Interviewer: The target is a pentapeptide repeat-containing protein from Paludibaculum: MANPEHLYILQQGVPGWNNWRSRNPEDRPDFSGADLVGKDLSGADLSRGNFQGADLTGANLTGCDLRVANLTAARLPAAILIRANLGLADLIDADLRAANLTSACLNGANLRRADLSESTLFETDLSRARLIDTRLSKADLKRADLRGAVLV

The starting binder is a nanobody: EVQLQASGGGLVQAGGSLRLSCAASGSSYKLHLVAWYRQSPGKERELVAKSAGEYTKFADSVKGRFTISNDAAKNTVDLQMNSLKPEDTAVYYCNANLLPGNILDGRMVNVWGQGTQVTVSS

Backbone model:
């Protein structure tokens, strides 16, 4: 279950959330199971955050820091992740159908069994990503970086 | 200012079909997350359907009878309503998150469309 204090701070706005993060570097954000549908979180420091099972359908995550985040089984269909940093994030079983990941960094991310069908991965850094059993039907991978990615 | 236009309501016999359309005007904004709601007299407004790209979700009461299609080029989302029943009679509203032309410089906005009456006669 998400931490209600973290939800409250985030809901007050991204600048306040980022300020709280800089003052509380030891705390790990907890948004597990949270309803974040359609939220505009652009530019938020969500690094190391727990989003297991969270609903981020249609959320604006443009430019977010999601490095080392737990997004296991998170729902992110149609989420906007333009220029987001998802390096080393855990995306096992995540639903990313139709997400826009243009210029996002997914270096070393674990996308095992994630659904990226119809997503935009234009100029996305997927180097060293784990793409085992990942659905990519109709994904736009033009100019994506797949060096060192594990596909089997 | 950006506006949503909902259209396509009317009177139809039970078992019939209607197609509602939710269109954004204001050339720089694009439909992103669209939700259809309905409100019958004396009842609370209820969610009918939600869509974002290929993602769709329907209320149980309409599942299997209603479908959603989107047309990004026309900036429209349509609700196709088949096998209509008298209990589907309501004012239907669309609500949308709209993306600015440059998301790096602008913010998503949420806008309601005007209602459109759907009446299903027995």
């Amino acid at each position: 279950m998400a931490n209600p204090e973290h939800l409250y701070i985030l809901q007050q706005g991204v600048p306040g959330w980022n300020n709280w993060r800089s003052r509380n570097p030891e705390d790990r954000p907890d948004f597990s199971g949270a309803d974040l549908v359609g939220k505009d979180l652009s530019g938020a420091d969500l690094s190391r955050g727990n989003f297991q099972g969270a609903d981020l359908t249609g959320a604006n995550l443009t430019g977010c820091d999601l490095r080392v985040a737990n997004l296991t089984a998170a729902r992110l269909p149609a989420a906007i992740l333009i220029r987001a940093n998802l390096g080393l994030a855990d995306l096992i079983d995540a639903d990313l159908r139709a997400a826009n990941l243009t210029s996002a960094c997914l270096n070393g991310a674990n996308l095992r069994r994630a659904d990226l069908s119809e997503s935009t991965l234009f100029e996305t850094d997927l180097s060293r990503a784990r793409l085992i059993d990942t659905r990519l039907s109709k994904a736009d991978l033009k100019r994506a970086d797949l060096r060192g990615a594990v596909l089997v | 200012e950006v506006q949503l236009q909902a259209s396509g309501g009317g009177l139809v016999q039970a078992g019939g079909s209607l197609r509602l359309s939710c269109a954004a005007s204001g050339s720089s904004y694009k439909l992103h997350l669209v939700a259809w709601y309905r409100q019958s007299p004396g009842k609370e407004r209820e969610l009918v359907a939600k869509s974002a790209g290929e993602y769709t979700k329907f209320a149980d009461s309409v599942k299997g009878r209603f479908t959603i299609s989107n047309d990004a080029a026309k900036n429209t989302v349509d609700l196709q309503m088949n096998s209509l029943k008298p209990e589907d009679t309501a004012v239907y509203y669309c609500n949308a998150n709209l993306l600015p032309g440059n998301i790096l410089d602008g913010r998503m906005v949420n806008v309601w469309g005007q209602g459109t009456q759907v009446t299903v006669s027995s």

How does it sit?

Designer: Against the target's loops. With each chain numbered sequentially, binder H32 in CDR1 hydrogen-bonds to the backbone of target G58 and A78 and touches I80. CDR2 lies near target P77 and E118, while CDR3 reaches target G38, D40, N60, I80 and R83. All structures and effects here are computed, not measured by experiment.

Interviewer: Binder M108 rests against target D40 and N60. Is M108L predicted to weaken binding?

Designer: Yes, greatly. The mutant has no reliable pose. Branched leucine may not fit where flexible methionine does.

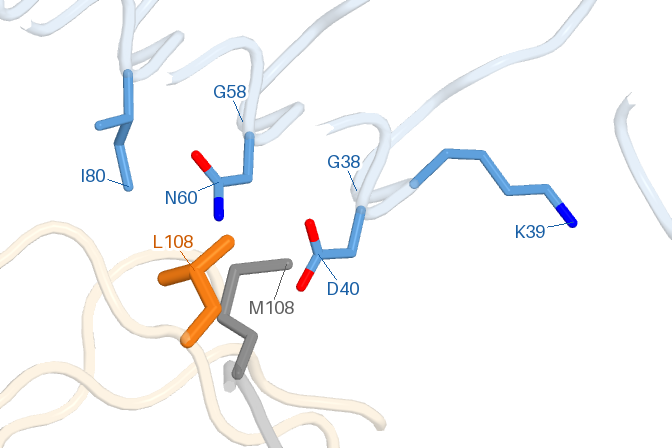
M108L near target D40 and N60, with the old side chain gray, the new one orange and target residues blue. Only one of the repeated predictions is pictured each time, with dashes for its possible hydrogen bonds; only those that persist from model to model count as bonds in the text.

Interviewer: Binder L99 touches target I80. Does L99R retain less predicted affinity than the baseline, the best design so far?

Designer: Far less. No dependable pose emerges, perhaps because a long, charged side chain suits this hydrophobic contact poorly.

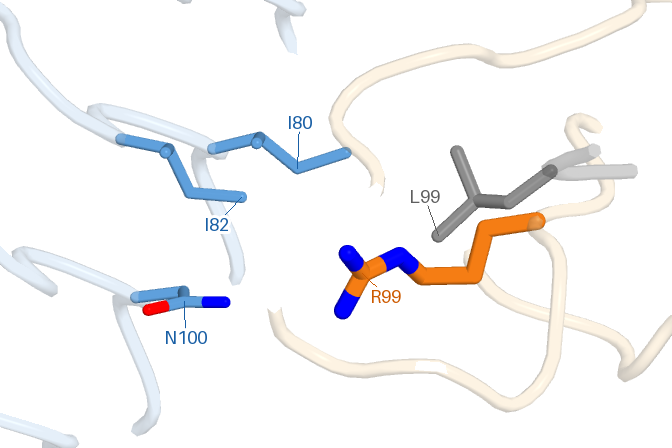
L99R with target I80, I82 and N100.

Interviewer: Binder Y55 lies against target T57 and P77 and hydrogen-bonds to R75. How would you characterise Y55V?

Designer: Neutral: predicted binding is about the same. Valine keeps only P77, so the other contacts seem dispensable in this pose. The baseline stands.

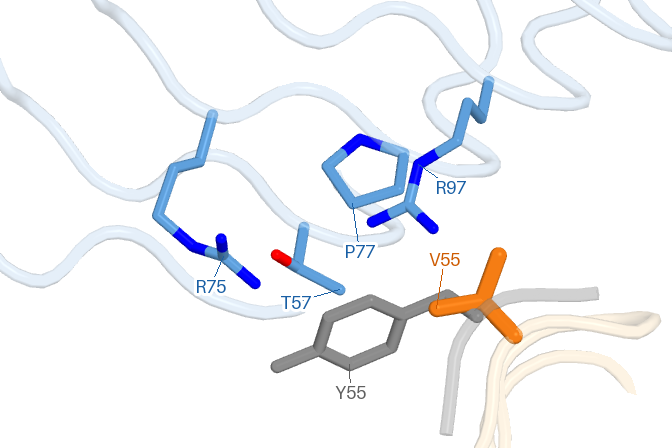
Y55V with target T57, R75 and P77.

Interviewer: Binder I103 touches target N60, and binder L104 touches target R83. Would I103Y with L104F strengthen the modelled grip?

Designer: No, it weakens. Y103 makes a backbone hydrogen bond to target N100, and F104 meets target T102 and F122. Binder G106 gains a backbone bond to target N60, while binder Y55 loses its bond to R75. The two rings may displace the loop, but this mutant cannot separate their effects.

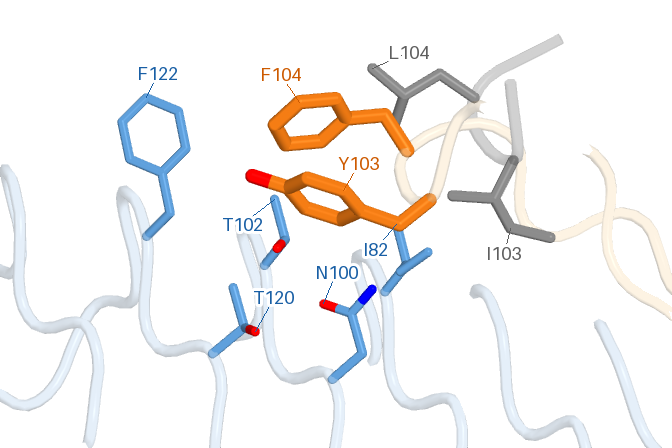
I103Y and L104F near target N100, T102 and F122, with the old binder laid onto the new pose.

Interviewer: Binder N97 hydrogen-bonds to the backbone of target G38. Verdict on N97D?

Designer: Predicted to be very detrimental, with no trustworthy pose. Aspartate cannot donate a hydrogen bond as asparagine does, and it adds charge, so either could be responsible.

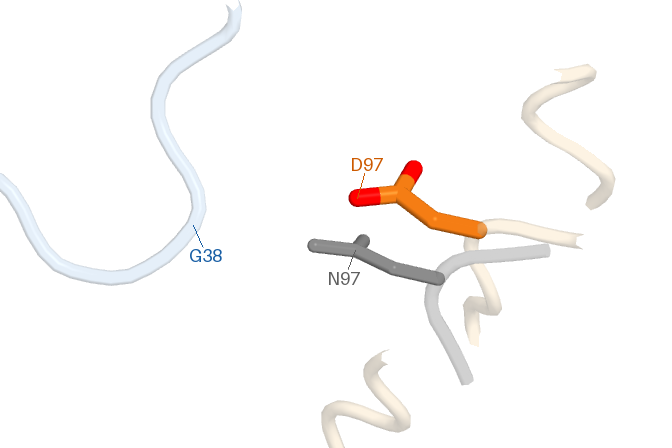
N97D beside target G38.

Interviewer: Take L104F alone, replacing the leucine against target R83. The mutant and the baseline bind about equally: true or false?

Designer: False; the mutant is predicted to bind better and becomes the baseline. F104 covers target T62, I82 and R83, and binder I103 picks up target I80, although binder Y55 again loses its bond to R75. The broader ring probably buries more surface. This also points to I103Y as the liability in the earlier pair.

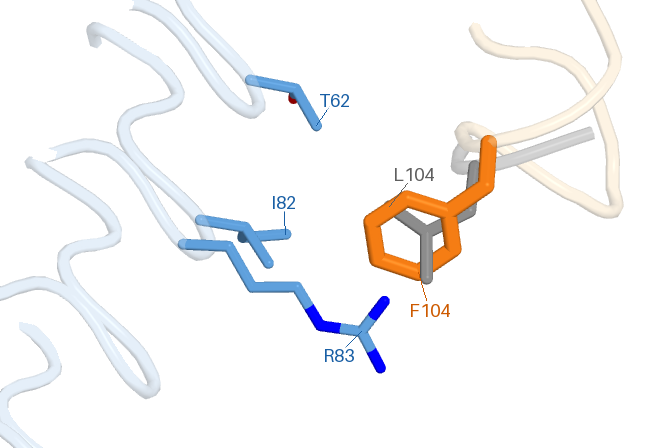
L104F with target T62, I82 and R83.

Interviewer: Do L99S and F104L together weaken predicted binding? Those binder residues touch target I80 and the T62, I82, R83 patch, respectively.

Designer: Yes, severely, and no convincing pose remains. F104L merely restores the starting residue, which supported a pose, so serine is implicated. Like arginine, it probably cannot supply leucine's hydrophobic contact.

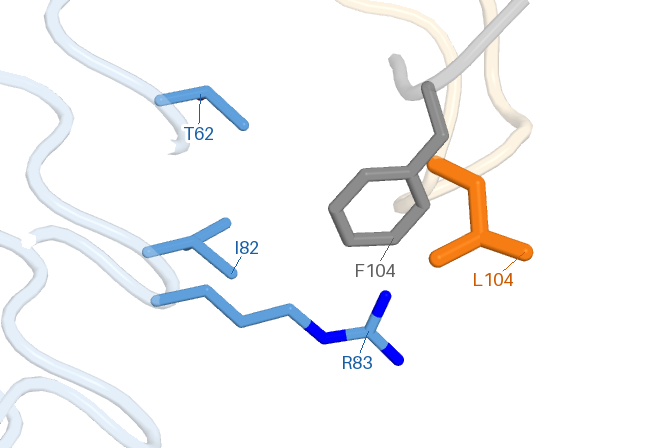
F104L near target T62, I82 and R83, with the mutant laid onto the earlier design's pose.

Interviewer: Binder E54 touches target E118, a like charge, and binder I103 touches target N60 and I80. Does E54L with I103S retain less predicted affinity?

Designer: Yes, much less. L54 still touches E118, but S103 has no stable contact. Binder F104 loses target T62 and R83, and binder R107 loses target D40, despite gains between binder L33 and target T57 and between binder G106 and target N60. Lost CDR3 packing may outweigh any relief of repulsion, though neither replacement is isolated here.

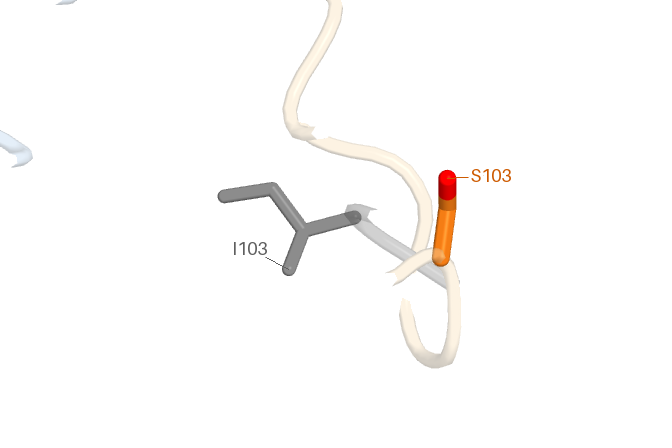
I103S, with the old binder laid onto the new pose and no target residue close enough to draw.

Interviewer: Binder L33 only grazes target V37, G38 and T57, while binder F104 covers target T62, I82 and R83. What is the effect of L33I with F104A?

Designer: Very unfavourable in the prediction, with no credible pose. Removing the ring is a plausible cause, but L33I may contribute.

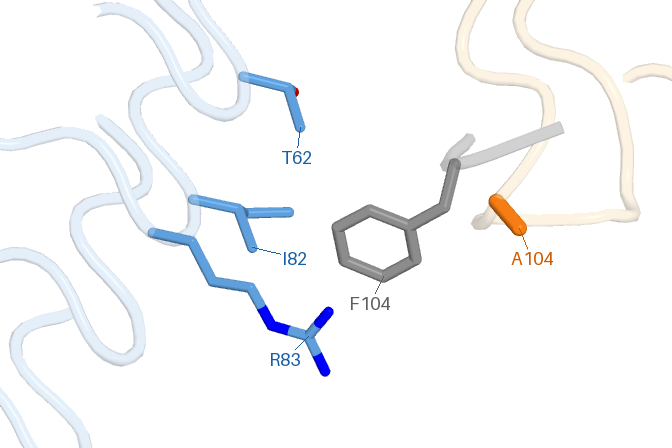
F104A near target T62, I82 and R83, with the mutant laid onto the earlier design's pose.

Interviewer: Neither binder G53 nor V109 holds a consistent target contact. Would G53K with V109Y strengthen the grip?

Designer: Yes, predicted binding improves, and both are carried forward. K53 touches target A78, Y109 makes no lasting contact, and the pose shifts. Binder L33 and K50 now meet target V37. Binder I103 leaves target I80 and forms a backbone bond to N100, while binder F104 leaves target T62 and I82. The new seating may explain the gain, but neither replacement can be credited alone.

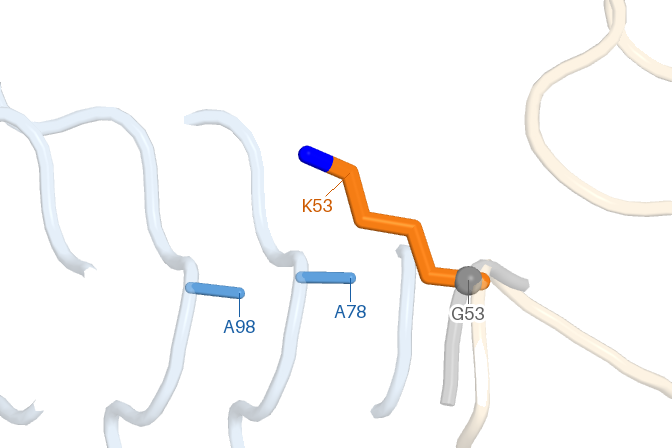
G53K near target A78 and A98, with the old binder laid onto the new pose.

Interviewer: Binder Y55 now lies against target P77 and R97. Verdict on Y55F?

Designer: Predicted to be beneficial, so it joins the baseline. F55 keeps both contacts and adds target A78 and A98, although binder E54 comes close to target E118 again. Without its hydroxyl, the ring probably settles better onto this largely nonpolar patch.

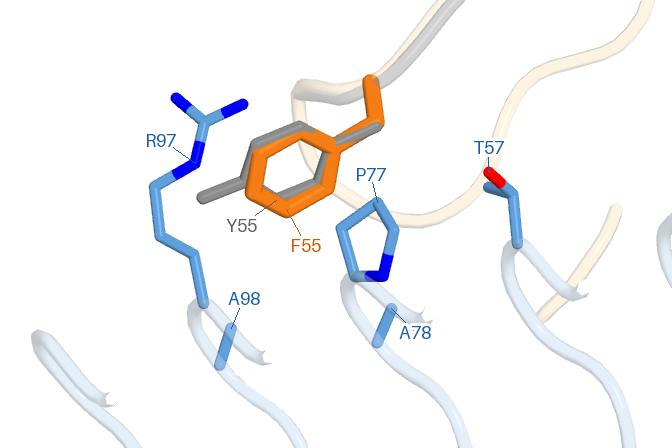
Y55F with target P77, A78, R97 and A98.

Interviewer: Binder I103 now touches target T102, T120 and F122, with backbone bonds to N100 and T102. True or false: I103S alone binds about as well as the baseline?

Designer: False; it is predicted to bind worse. Serine keeps no steady contact. Isoleucine's hydrophobic bulk likely holds the loop where its backbone can bond.

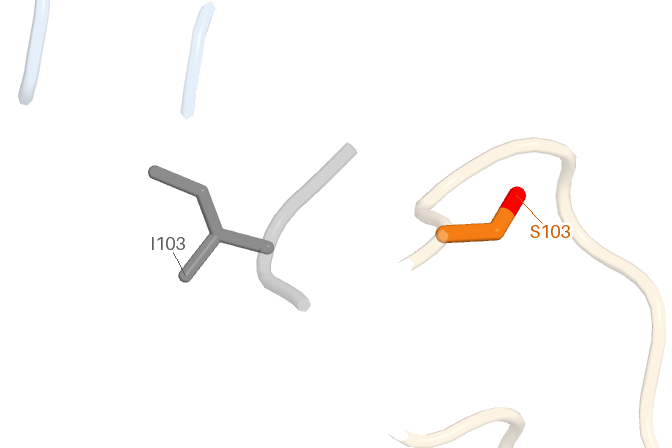
I103S, with the old binder laid onto the new pose and no target residue near enough to show.

Interviewer: Binder K57 forms a salt bridge with target D55 but sits near the positive target R75. Does K57P weaken binding?

Designer: In the prediction, yes. Proline touches target V37 and T57, but the salt bridge goes, and binder L33 loses target G38. The charge pair seems worth the nearby repulsion, though proline may also strain the backbone.

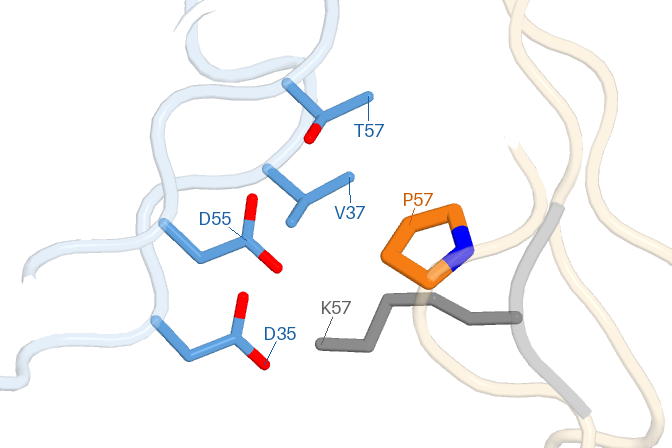
K57P with target V37, D55 and T57.

Interviewer: Binder L33 rests on target V37 and G38. Does L33V retain less predicted affinity?

Designer: No, about the same, so the baseline keeps leucine. Valine holds target G38 and trades V37 for G58, apparently an even exchange.

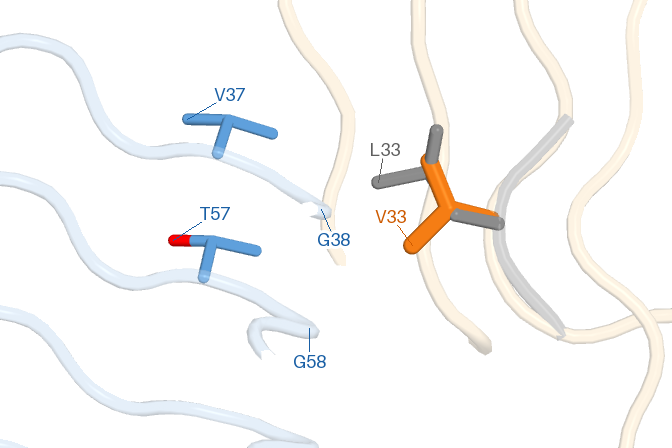
L33V with target V37, G38 and G58.

Interviewer: Binder F55 spans target P77, A78, R97 and A98. How would you characterise F55L?

Designer: Unfavourable: predicted binding suffers. Leucine keeps only P77. Binder K53 moves from target A78 to A98, binder L33 loses target G38, and binder E54 moves away from target E118. Valine was tolerated in the starting pose, but the shifted one seems to need a ring to span the patch.

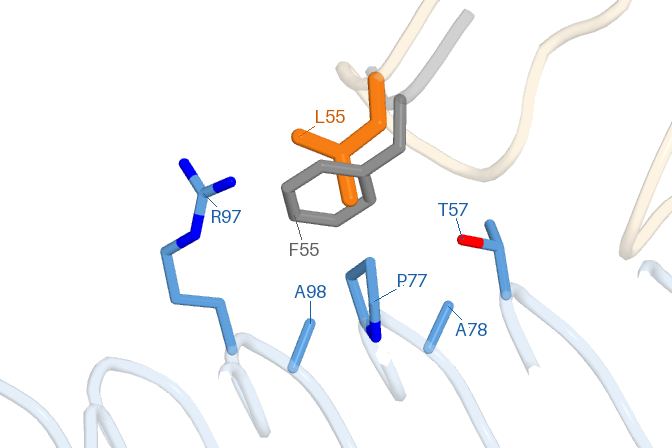
F55L with target P77, A78, R97 and A98.

Interviewer: Which design is best overall?

Designer: The one carrying G53K, Y55F, L104F and V109Y. It is predicted to bind far better than the start, with a confidently modelled interface: EVQLQASGGGLVQAGGSLRLSCAASGSSYKLHLVAWYRQSPGKERELVAKSAKEFTKFADSVKGRFTISNDAAKNTVDLQMNSLKPEDTAVYYCNANLLPGNIFDGRMYNVWGQGTQVTVSS

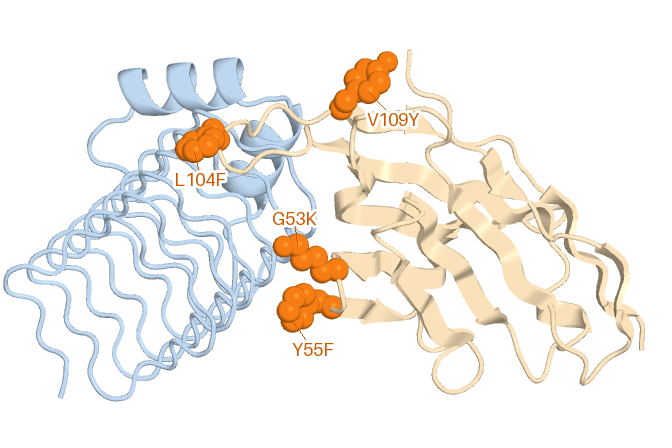
The final complex, with the target pale blue, the binder pale orange and side chains that differ from the start as orange spheres.

Interviewer: What does this target want from a binder?

Designer: The predictions favor hydrophobic coverage held by a few polar links. In CDR3, that means leucine at 99 against target I80, flexible methionine at 108 over target D40 and N60, and neutral asparagine at 97 for the target G38 backbone. Binder I103 and F104 end up sharing target T102 and F122.

In CDR2, they favor phenylalanine at 55 across the target P77 patch and lysine at 57 for target D55. K53 and Y109 are supported only as a pair. In CDR1, position 33 accepts leucine or valine, and H32 keeps its hydrogen bonds but is never varied.

They disfavor arginine or serine at binder 99, aspartate at 97, leucine at 108, proline at 57, serine and probably tyrosine at 103, and giving up the final design's rings at 55 or 104.